# Designing a nanobody against a DUF465 protein

The target is a DUF465 domain-containing protein from Sphingomonadales.

Target sequence: MSHTPHELVDLFPLATQKIHDLKQSDTHFATLADRYHMLNRHIHRIDTGIEAASDDRTEALKKERLSLLDAVSAALDHAPPSAS

Starting nanobody, numbered sequentially along the chain: QVQLQESGGGLVQPGGSLRLSCAASGYTGRQYGSNWVRQAPGEGREWVSGISWSGRTTYYADSVKGRFTIARDNVKNTLYLLMDSLKSDDTAVYYCARLFYDYDSLNFEIYWGQGTQVTVSS

Predicted complex (target, then binder):
């Protein structure tokens, strides 16, 4: 059970192997995925009260997370099928 | 608050076909991903099929590839699972699980339907 919600494996449960393979073969994708993970965990600290942030800053971080997810989603759509 | 309602289940003979539907209401955000999940008696949940936010990419578990087709109708806000060549092993309760982005909270929310029973029996 994940401590942090909204991780990529939670959002793309049938694409876990494809994500894994693409992170190993595509440096740009790996960077996007790493940025998503870091940002999502940052937002989680704010959402759970461990870290303080203004409403404006929290909104900006969540909008950036959506932008990263859109980039990840597009990369998954254009990548060839994984040999699962 | 999003509410999901599955329909289309029933009793069917092996080799038969069914179309499952999952209608969403109360939705005001962006739909991100949509999936069908099934659970047979005494077993864990199995993720059966999924469709990406764009609709471009579909995913299928190996157990159903070539027999099941996922589809989405954005006008009716409805997810479908077309099931052909049904086998006894396909007997299960089928749930839709749909991921939405909530513009108010700026978070992702996964919503589950109540399930529809599919029984494949001679």
């Amino acid at each position: 059970m994940s401590h942090t919600p909204h991780e990529l494996v939670d959002l793309f449960p049938l694409a876990t192997q494809k994500i894994h393979d693409l992170k190993q073969s595509d440096t740009h994708f790996a960077t996007l995925a790493d940025r998503y993970h870091m940002l999502n965990r940052h937002i989680h600290r704010i959402d759970t009260g461990i870290e303080a942030a203004s409403d404006d800053r929290t909104e900006a971080l969540k909008k950036e997370r959506l932008s990263l997810l859109d980039a990840v989603s597009a990369a998954l759509d254009h990548a060839p099928p994984s040999a699962s | 608050q999003v509410q999901l309602q599955e329909s289309g289940g029933g009793l069917v003979q092996p080799g038969g076909s069914l179309r499952l539907s999952c209608a969403a209401s109360g939705y005001t955000g962006r739909q991100y991903g949509s999936n069908w999940v099934r659970q047979a008696p005494g077993e864990g949940r199995e993720w059966v099929s999924g469709i990406s936010w764009s609709g471009r990419t579909t995913y299928y578990a190996d157990s159903v590839k070539g027999r099941f087709t996922i589809a989405r109708d954005n006008v009716k806000n409805t997810l479908y699972l077309l099931m052909d060549s049904l086998k006894s092993d396909d007997t299960a309760v089928y749930y839709c699980a749909r991921l939405f982005y909530d513009y108010d909270s700026l978070n992702f929310e996964i919503y589950w339907g109540q399930g529809t029973q599919v029984t494949v029996s001679s």

All structures and binding outcomes here are computer predictions, not measurements.

1. Does G33Q in CDR1 cost any binding to the target? No, it brings a large predicted gain and becomes the incumbent, the design to beat. Glycine has no lasting contact, whereas glutamine rests against target F12, probably filling empty space. Binder L99 also reaches F12, binder Y32 shifts from target L66 to S73, and binder R30 picks up L66, while binder F108 stops packing against target H6.

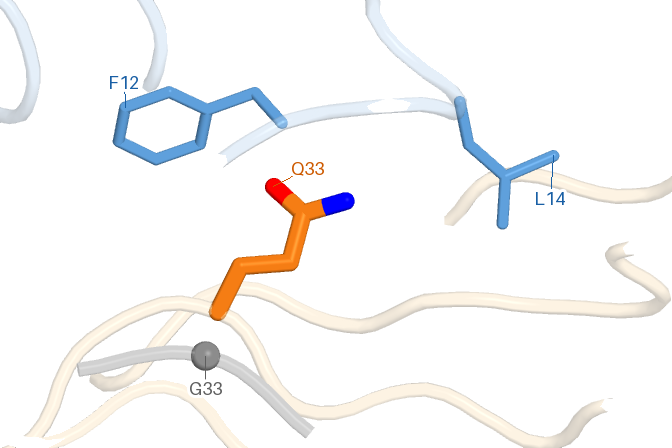
G33Q beside target F12 and L14, with the old side chain gray, the new one orange and target residues blue. The close-ups each come from a single predicted structure, whose polar contacts are dashed; the text follows the consensus of the predictions, so the two can differ.

2. Can the I110L variant, in CDR3, out-bind the incumbent? No, it is predicted to fall far short. Isoleucine only grazes target D10 and L11, leucine makes no consistent contact, and binder R30 leaves target L66. These small changes do not explain so large a drop.

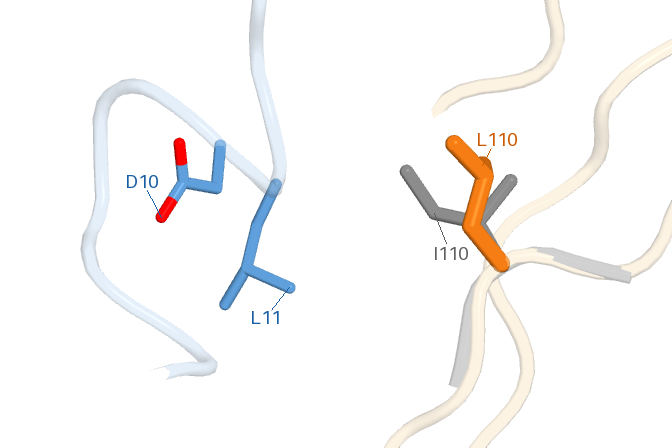
I110L near target D10 and L11.

3. Is the F108R variant, in CDR3, predicted to be the better binder? No, it is much worse. Phenylalanine lies against target L11, R65, L66 and L69, and its backbone hydrogen-bonds to target H6. With arginine, the nanobody cannot be placed reliably. A positive charge probably suits neither the leucines nor the target's own arginine.

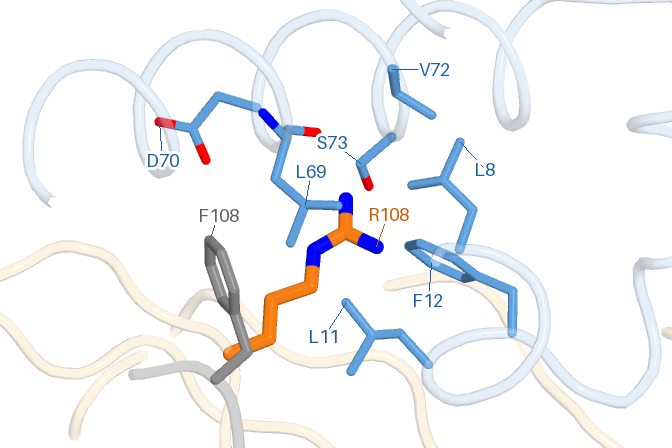
F108R laid onto the earlier design's pose, with target L8, L11, F12, L69, D70, V72 and S73.

4. Does N35D in CDR1 make the nanobody bind better? No, predicted binding goes down. Asparagine brushes target L14, and aspartate brushes both P13 and L14, but binder R30 loses target L66 and binder L99 loses target F12. A charge may be unwelcome beside this nonpolar loop.

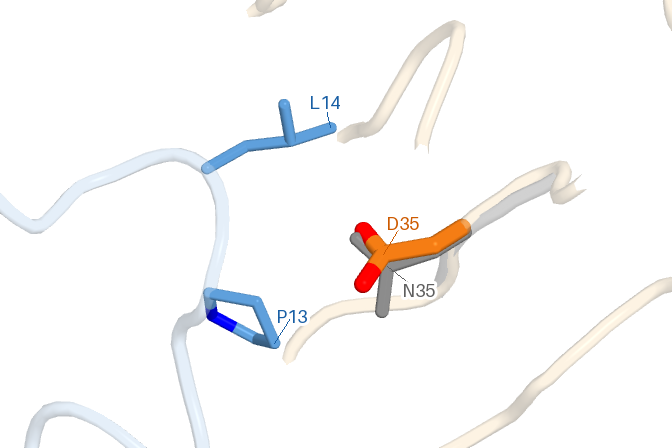
N35D next to target P13 and L14.

5. Is the binder weaker or stronger with S54Y in CDR2? Much weaker, by prediction. Serine hydrogen-bonds to target D77, which tyrosine merely skims. Binder T57 adds a backbone bond to D77, and binder R30 comes off target L66. The bulky ring probably carries its hydroxyl too far out to replace serine's.

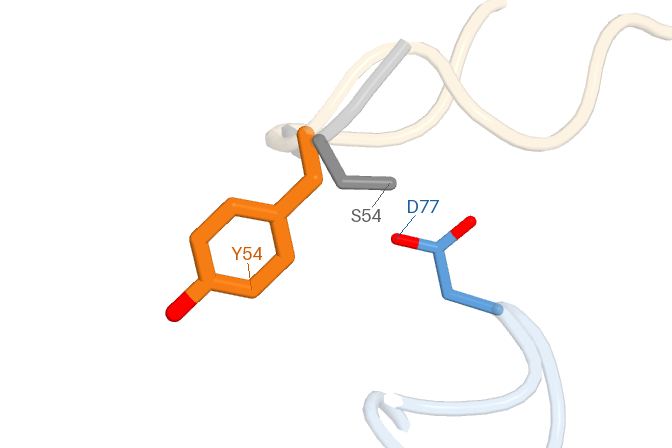
S54Y with target D77.

6. Does Y59F in CDR2 cost any binding? Yes, some predicted binding is lost. Phenylalanine keeps tyrosine's packing against target L14 and A15 and adds target K18. The hydroxyl seems to matter, although the contacts do not show why.

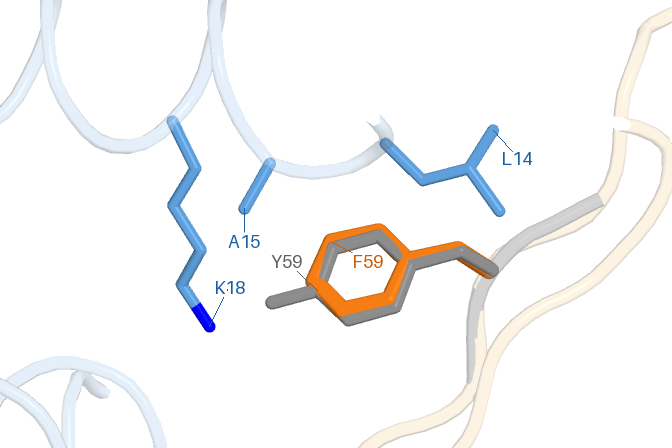
Y59F alongside target L14, A15 and K18.

7. Can the F108W variant out-bind the incumbent? No, its computed binding is far poorer. Tryptophan keeps the backbone bond to target H6 and still meets L11 and L69, but trades packing against target R65 and L66 for H6 and D10. Binder L99 also loses target F12, which suggests that the larger ring crowds the site.

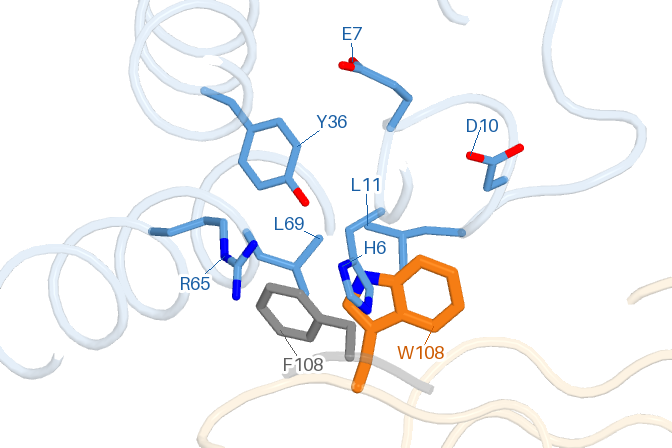
F108W among target H6, E7, D10, L11, Y36, R65 and L69.

8. Is the Y32R variant, in CDR1, predicted to bind better? No, far worse. Tyrosine lies along target L69, D70 and S73 and hydrogen-bonds to D70. Arginine could in principle pair with that aspartate, yet no dependable bound arrangement emerges. A flexible, charged chain is probably a poor substitute for a ring on this helix.

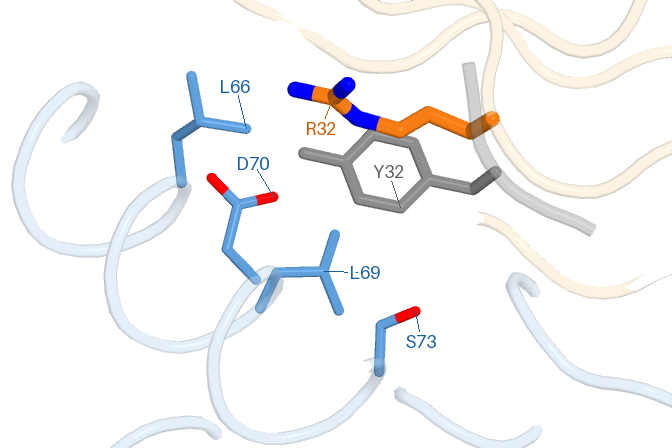
Y32R by target L66, L69, D70 and S73.

9. Does S52F in CDR2 improve binding? No, the variant is expected to bind worse. Serine's hydrogen bond to target D77 gives way to packing against target F12, L76 and D77. Binder S54 gains a backbone bond to D77 and binder T57 leans on it, but these additions apparently do not repay the loss of the small hydroxyl side chain.

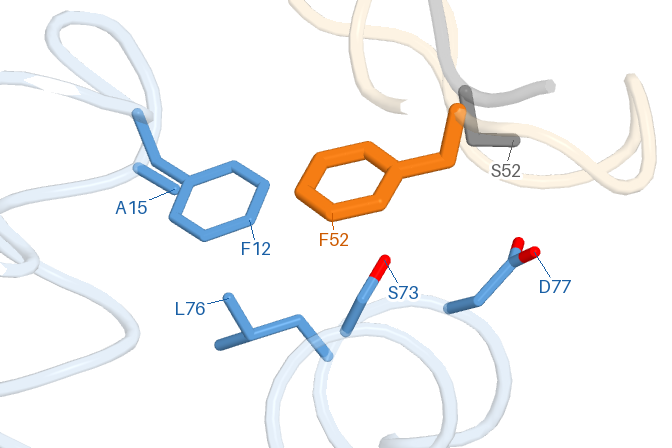
S52F with target F12, A15, S73, L76 and D77.

10. Is the binder weaker or stronger with R30K in CDR1? Neither; predicted binding is about the same, and the incumbent keeps R30. Lysine preserves the salt bridge to target D70 but lacks arginine's contact with target L66, so the charge appears to be the more useful feature.

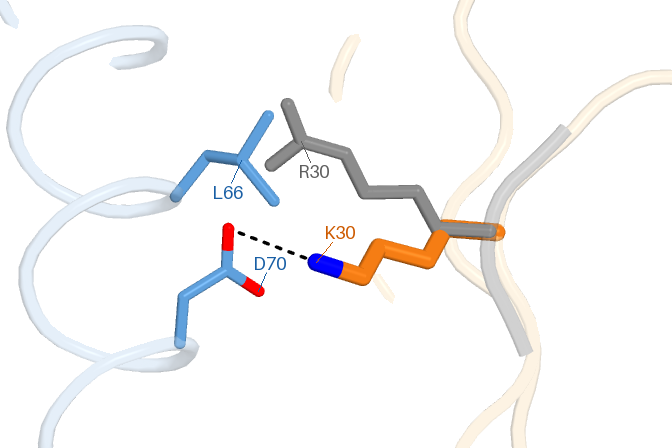
R30K near target L66 and D70.

11. Does L99K in CDR3 cost any binding? Yes, the predicted loss is large. Leucine nestles against target L11 and F12, while the lysine variant yields no trustworthy model of the complex. The likely cause is the cost of burying a charge against these greasy side chains.

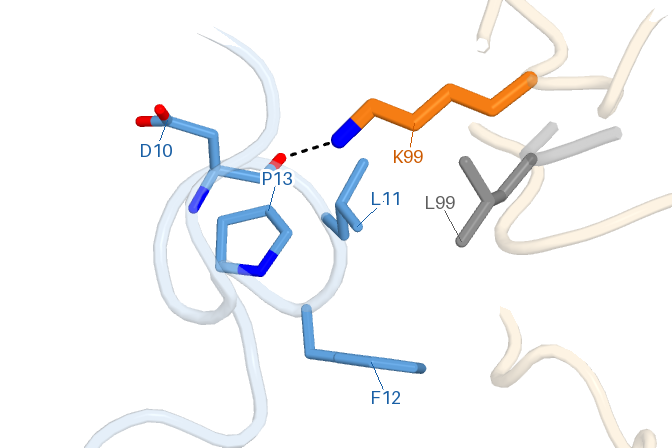
L99K beside target D10, L11, F12 and P13.

12. Can the F108P variant out-bind the incumbent? Yes, it is predicted to, and the swap joins G33Q in the new incumbent. Proline retains the backbone bond to target H6 and the packing against L11 and L69. It gives up target R65 and L66 but now presses on H6, to which binder E109 also gains a hydrogen bond. A compact, nonpolar ring may fit better here and steady the loop.

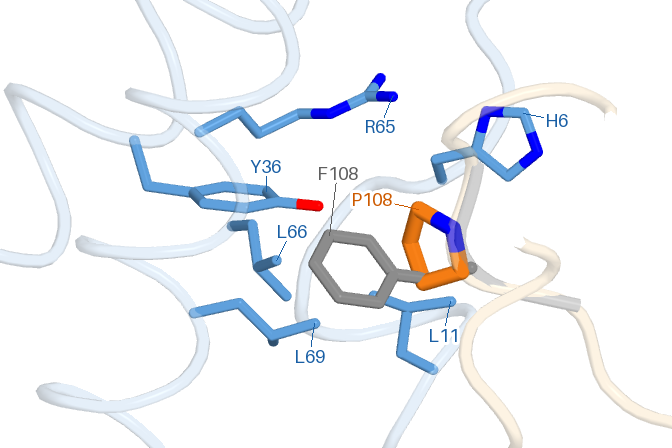
F108P among target H6, L11, Y36, R65, L66 and L69.

13. Is the Y32K variant predicted to be the better binder? No, it is worse. Lysine forms a salt bridge with target D70 but loses tyrosine's packing along target L69, D70 and S73. Binder Y101 picks up L69 and hydrogen-bonds to D70 without rescuing the result. As with arginine, charge seems unable to replace the ring.

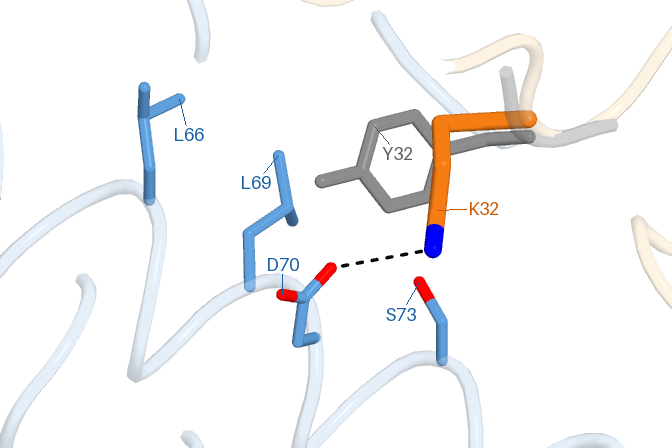
Y32K by target L66, L69, D70 and S73.

14. Does S52T make the nanobody bind better? No, modelled binding stays about level, so S52 remains. Threonine keeps the hydrogen bond to target D77 and adds packing against it. Set beside S52F, this suggests that a small hydroxyl side chain is what counts.

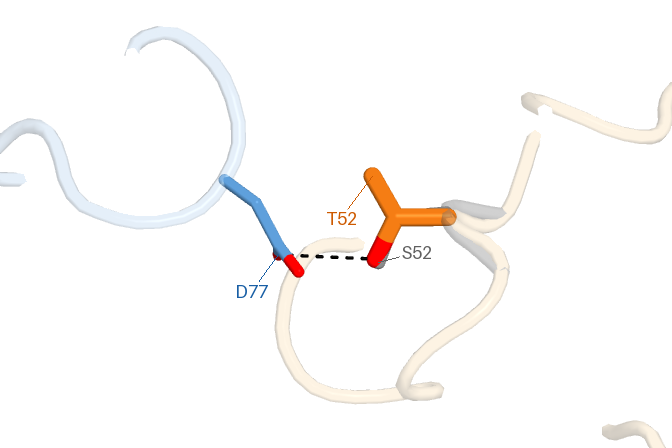
S52T with target D77.

15. Is the binder weaker or stronger with N35F? Weaker, in the prediction. Asparagine's faint contact with target L14 is replaced by a ring against target P13. Binder Y101 gains contacts with target K62 and R65, but binder S105 loses its backbone bond to K62 and binder P108 leaves target L69. Both swaps at position 35 disturb contacts elsewhere, so asparagine may play a supporting role.

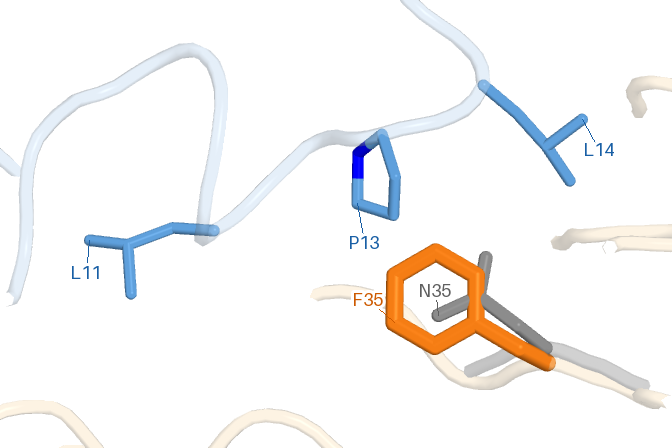
N35F next to target L11, P13 and L14.

16. Does I110M cost any binding? No, predicted binding holds, though without a gain I110 stays. In this incumbent isoleucine sits against target L11, and methionine supplies the same nonpolar contact. Leucine's poor result comes from a design without P108, so the two swaps are not directly comparable.

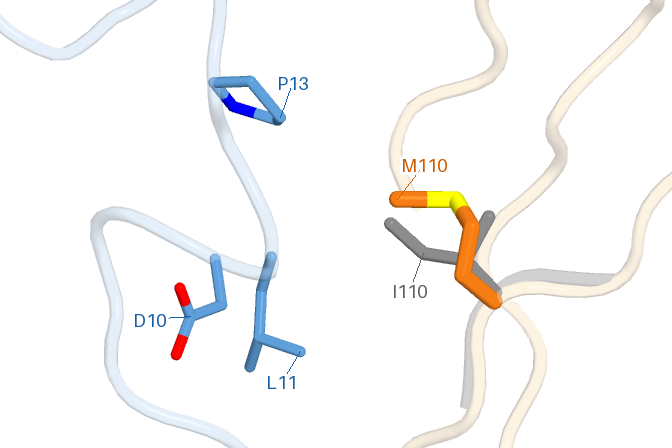
I110M near target D10, L11 and P13.

17. Can the N107W variant, in CDR3, out-bind the incumbent? No, it is predicted to fall far behind. Asparagine touches target H6 and hydrogen-bonds to target R65. Tryptophan spreads over target H6, L11, Y36, R65 and L69 but forfeits that bond. Packing of binder Y32 with target D70 and of binder L99 with target F12 also goes, as does the bond from binder S105 to target K62. The added bulk probably unseats other parts of the interface.

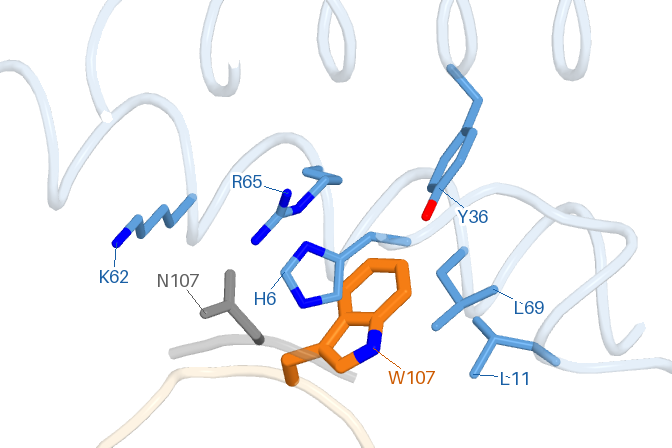
N107W among target H6, L11, Y36, K62, R65 and L69.

18. Is the Y101S variant, in CDR3, predicted to bind better? No, it is comparable, and Y101 is kept. Serine still meets target L66, as binder L106 and P108 now do too, and L106 also reaches target K63. Backbone bonds from binder S105 to target K62 and from binder L106 to target R65 disappear, so gains and losses may cancel.

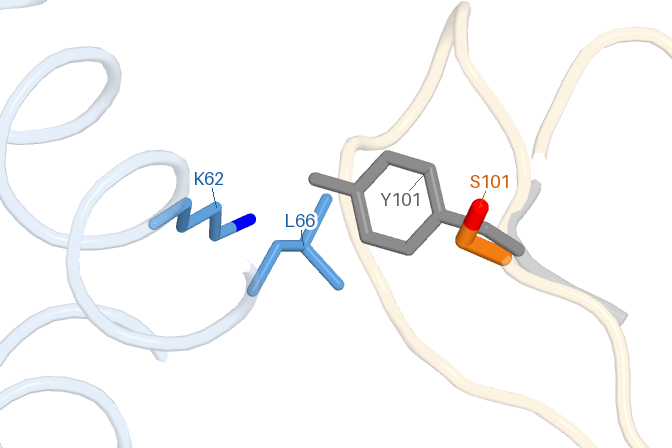
Y101S beside target K62 and L66.

The best design overall carries G33Q and F108P. Its interface is confidently modelled, and it is predicted to bind far better than the starting nanobody.

Final sequence: QVQLQESGGGLVQPGGSLRLSCAASGYTGRQYQSNWVRQAPGEGREWVSGISWSGRTTYYADSVKGRFTIARDNVKNTLYLLMDSLKSDDTAVYYCARLFYDYDSLNPEIYWGQGTQVTVSS

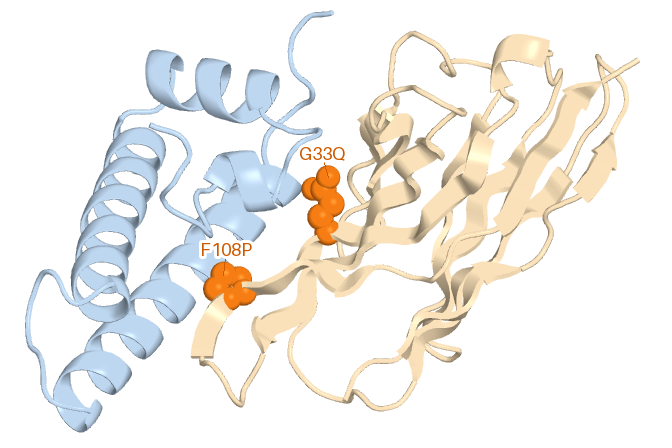
The whole final complex, with the target pale blue, the binder pale orange and the side chains that differ from the start as orange spheres.

What does this target want from a binder? The predictions favor uncharged, well-fitting side chains against target L11, F12 and L69: glutamine at binder position 33, leucine at 99, proline at 108 and, alongside that proline, isoleucine or methionine at 110. Target D77 is best served by small hydroxyl side chains, namely serine or threonine at binder 52 and serine at 54. Around target D70, the preference is for a positive charge at binder 30 and tyrosine at 32. Binder N35, Y59 and N107 are worth keeping, while position 101 tolerates serine.

The predictions argue against positive charge at binder 32, 99 or 108, aspartate at 35, aromatic rings at 35, 52 or 54, and tryptophan at 107 or 108. Even the conservative swaps Y59F and I110L fare badly where tried. Touching more of the target is no assurance of better predicted binding, especially when a hydrogen bond is given up for it.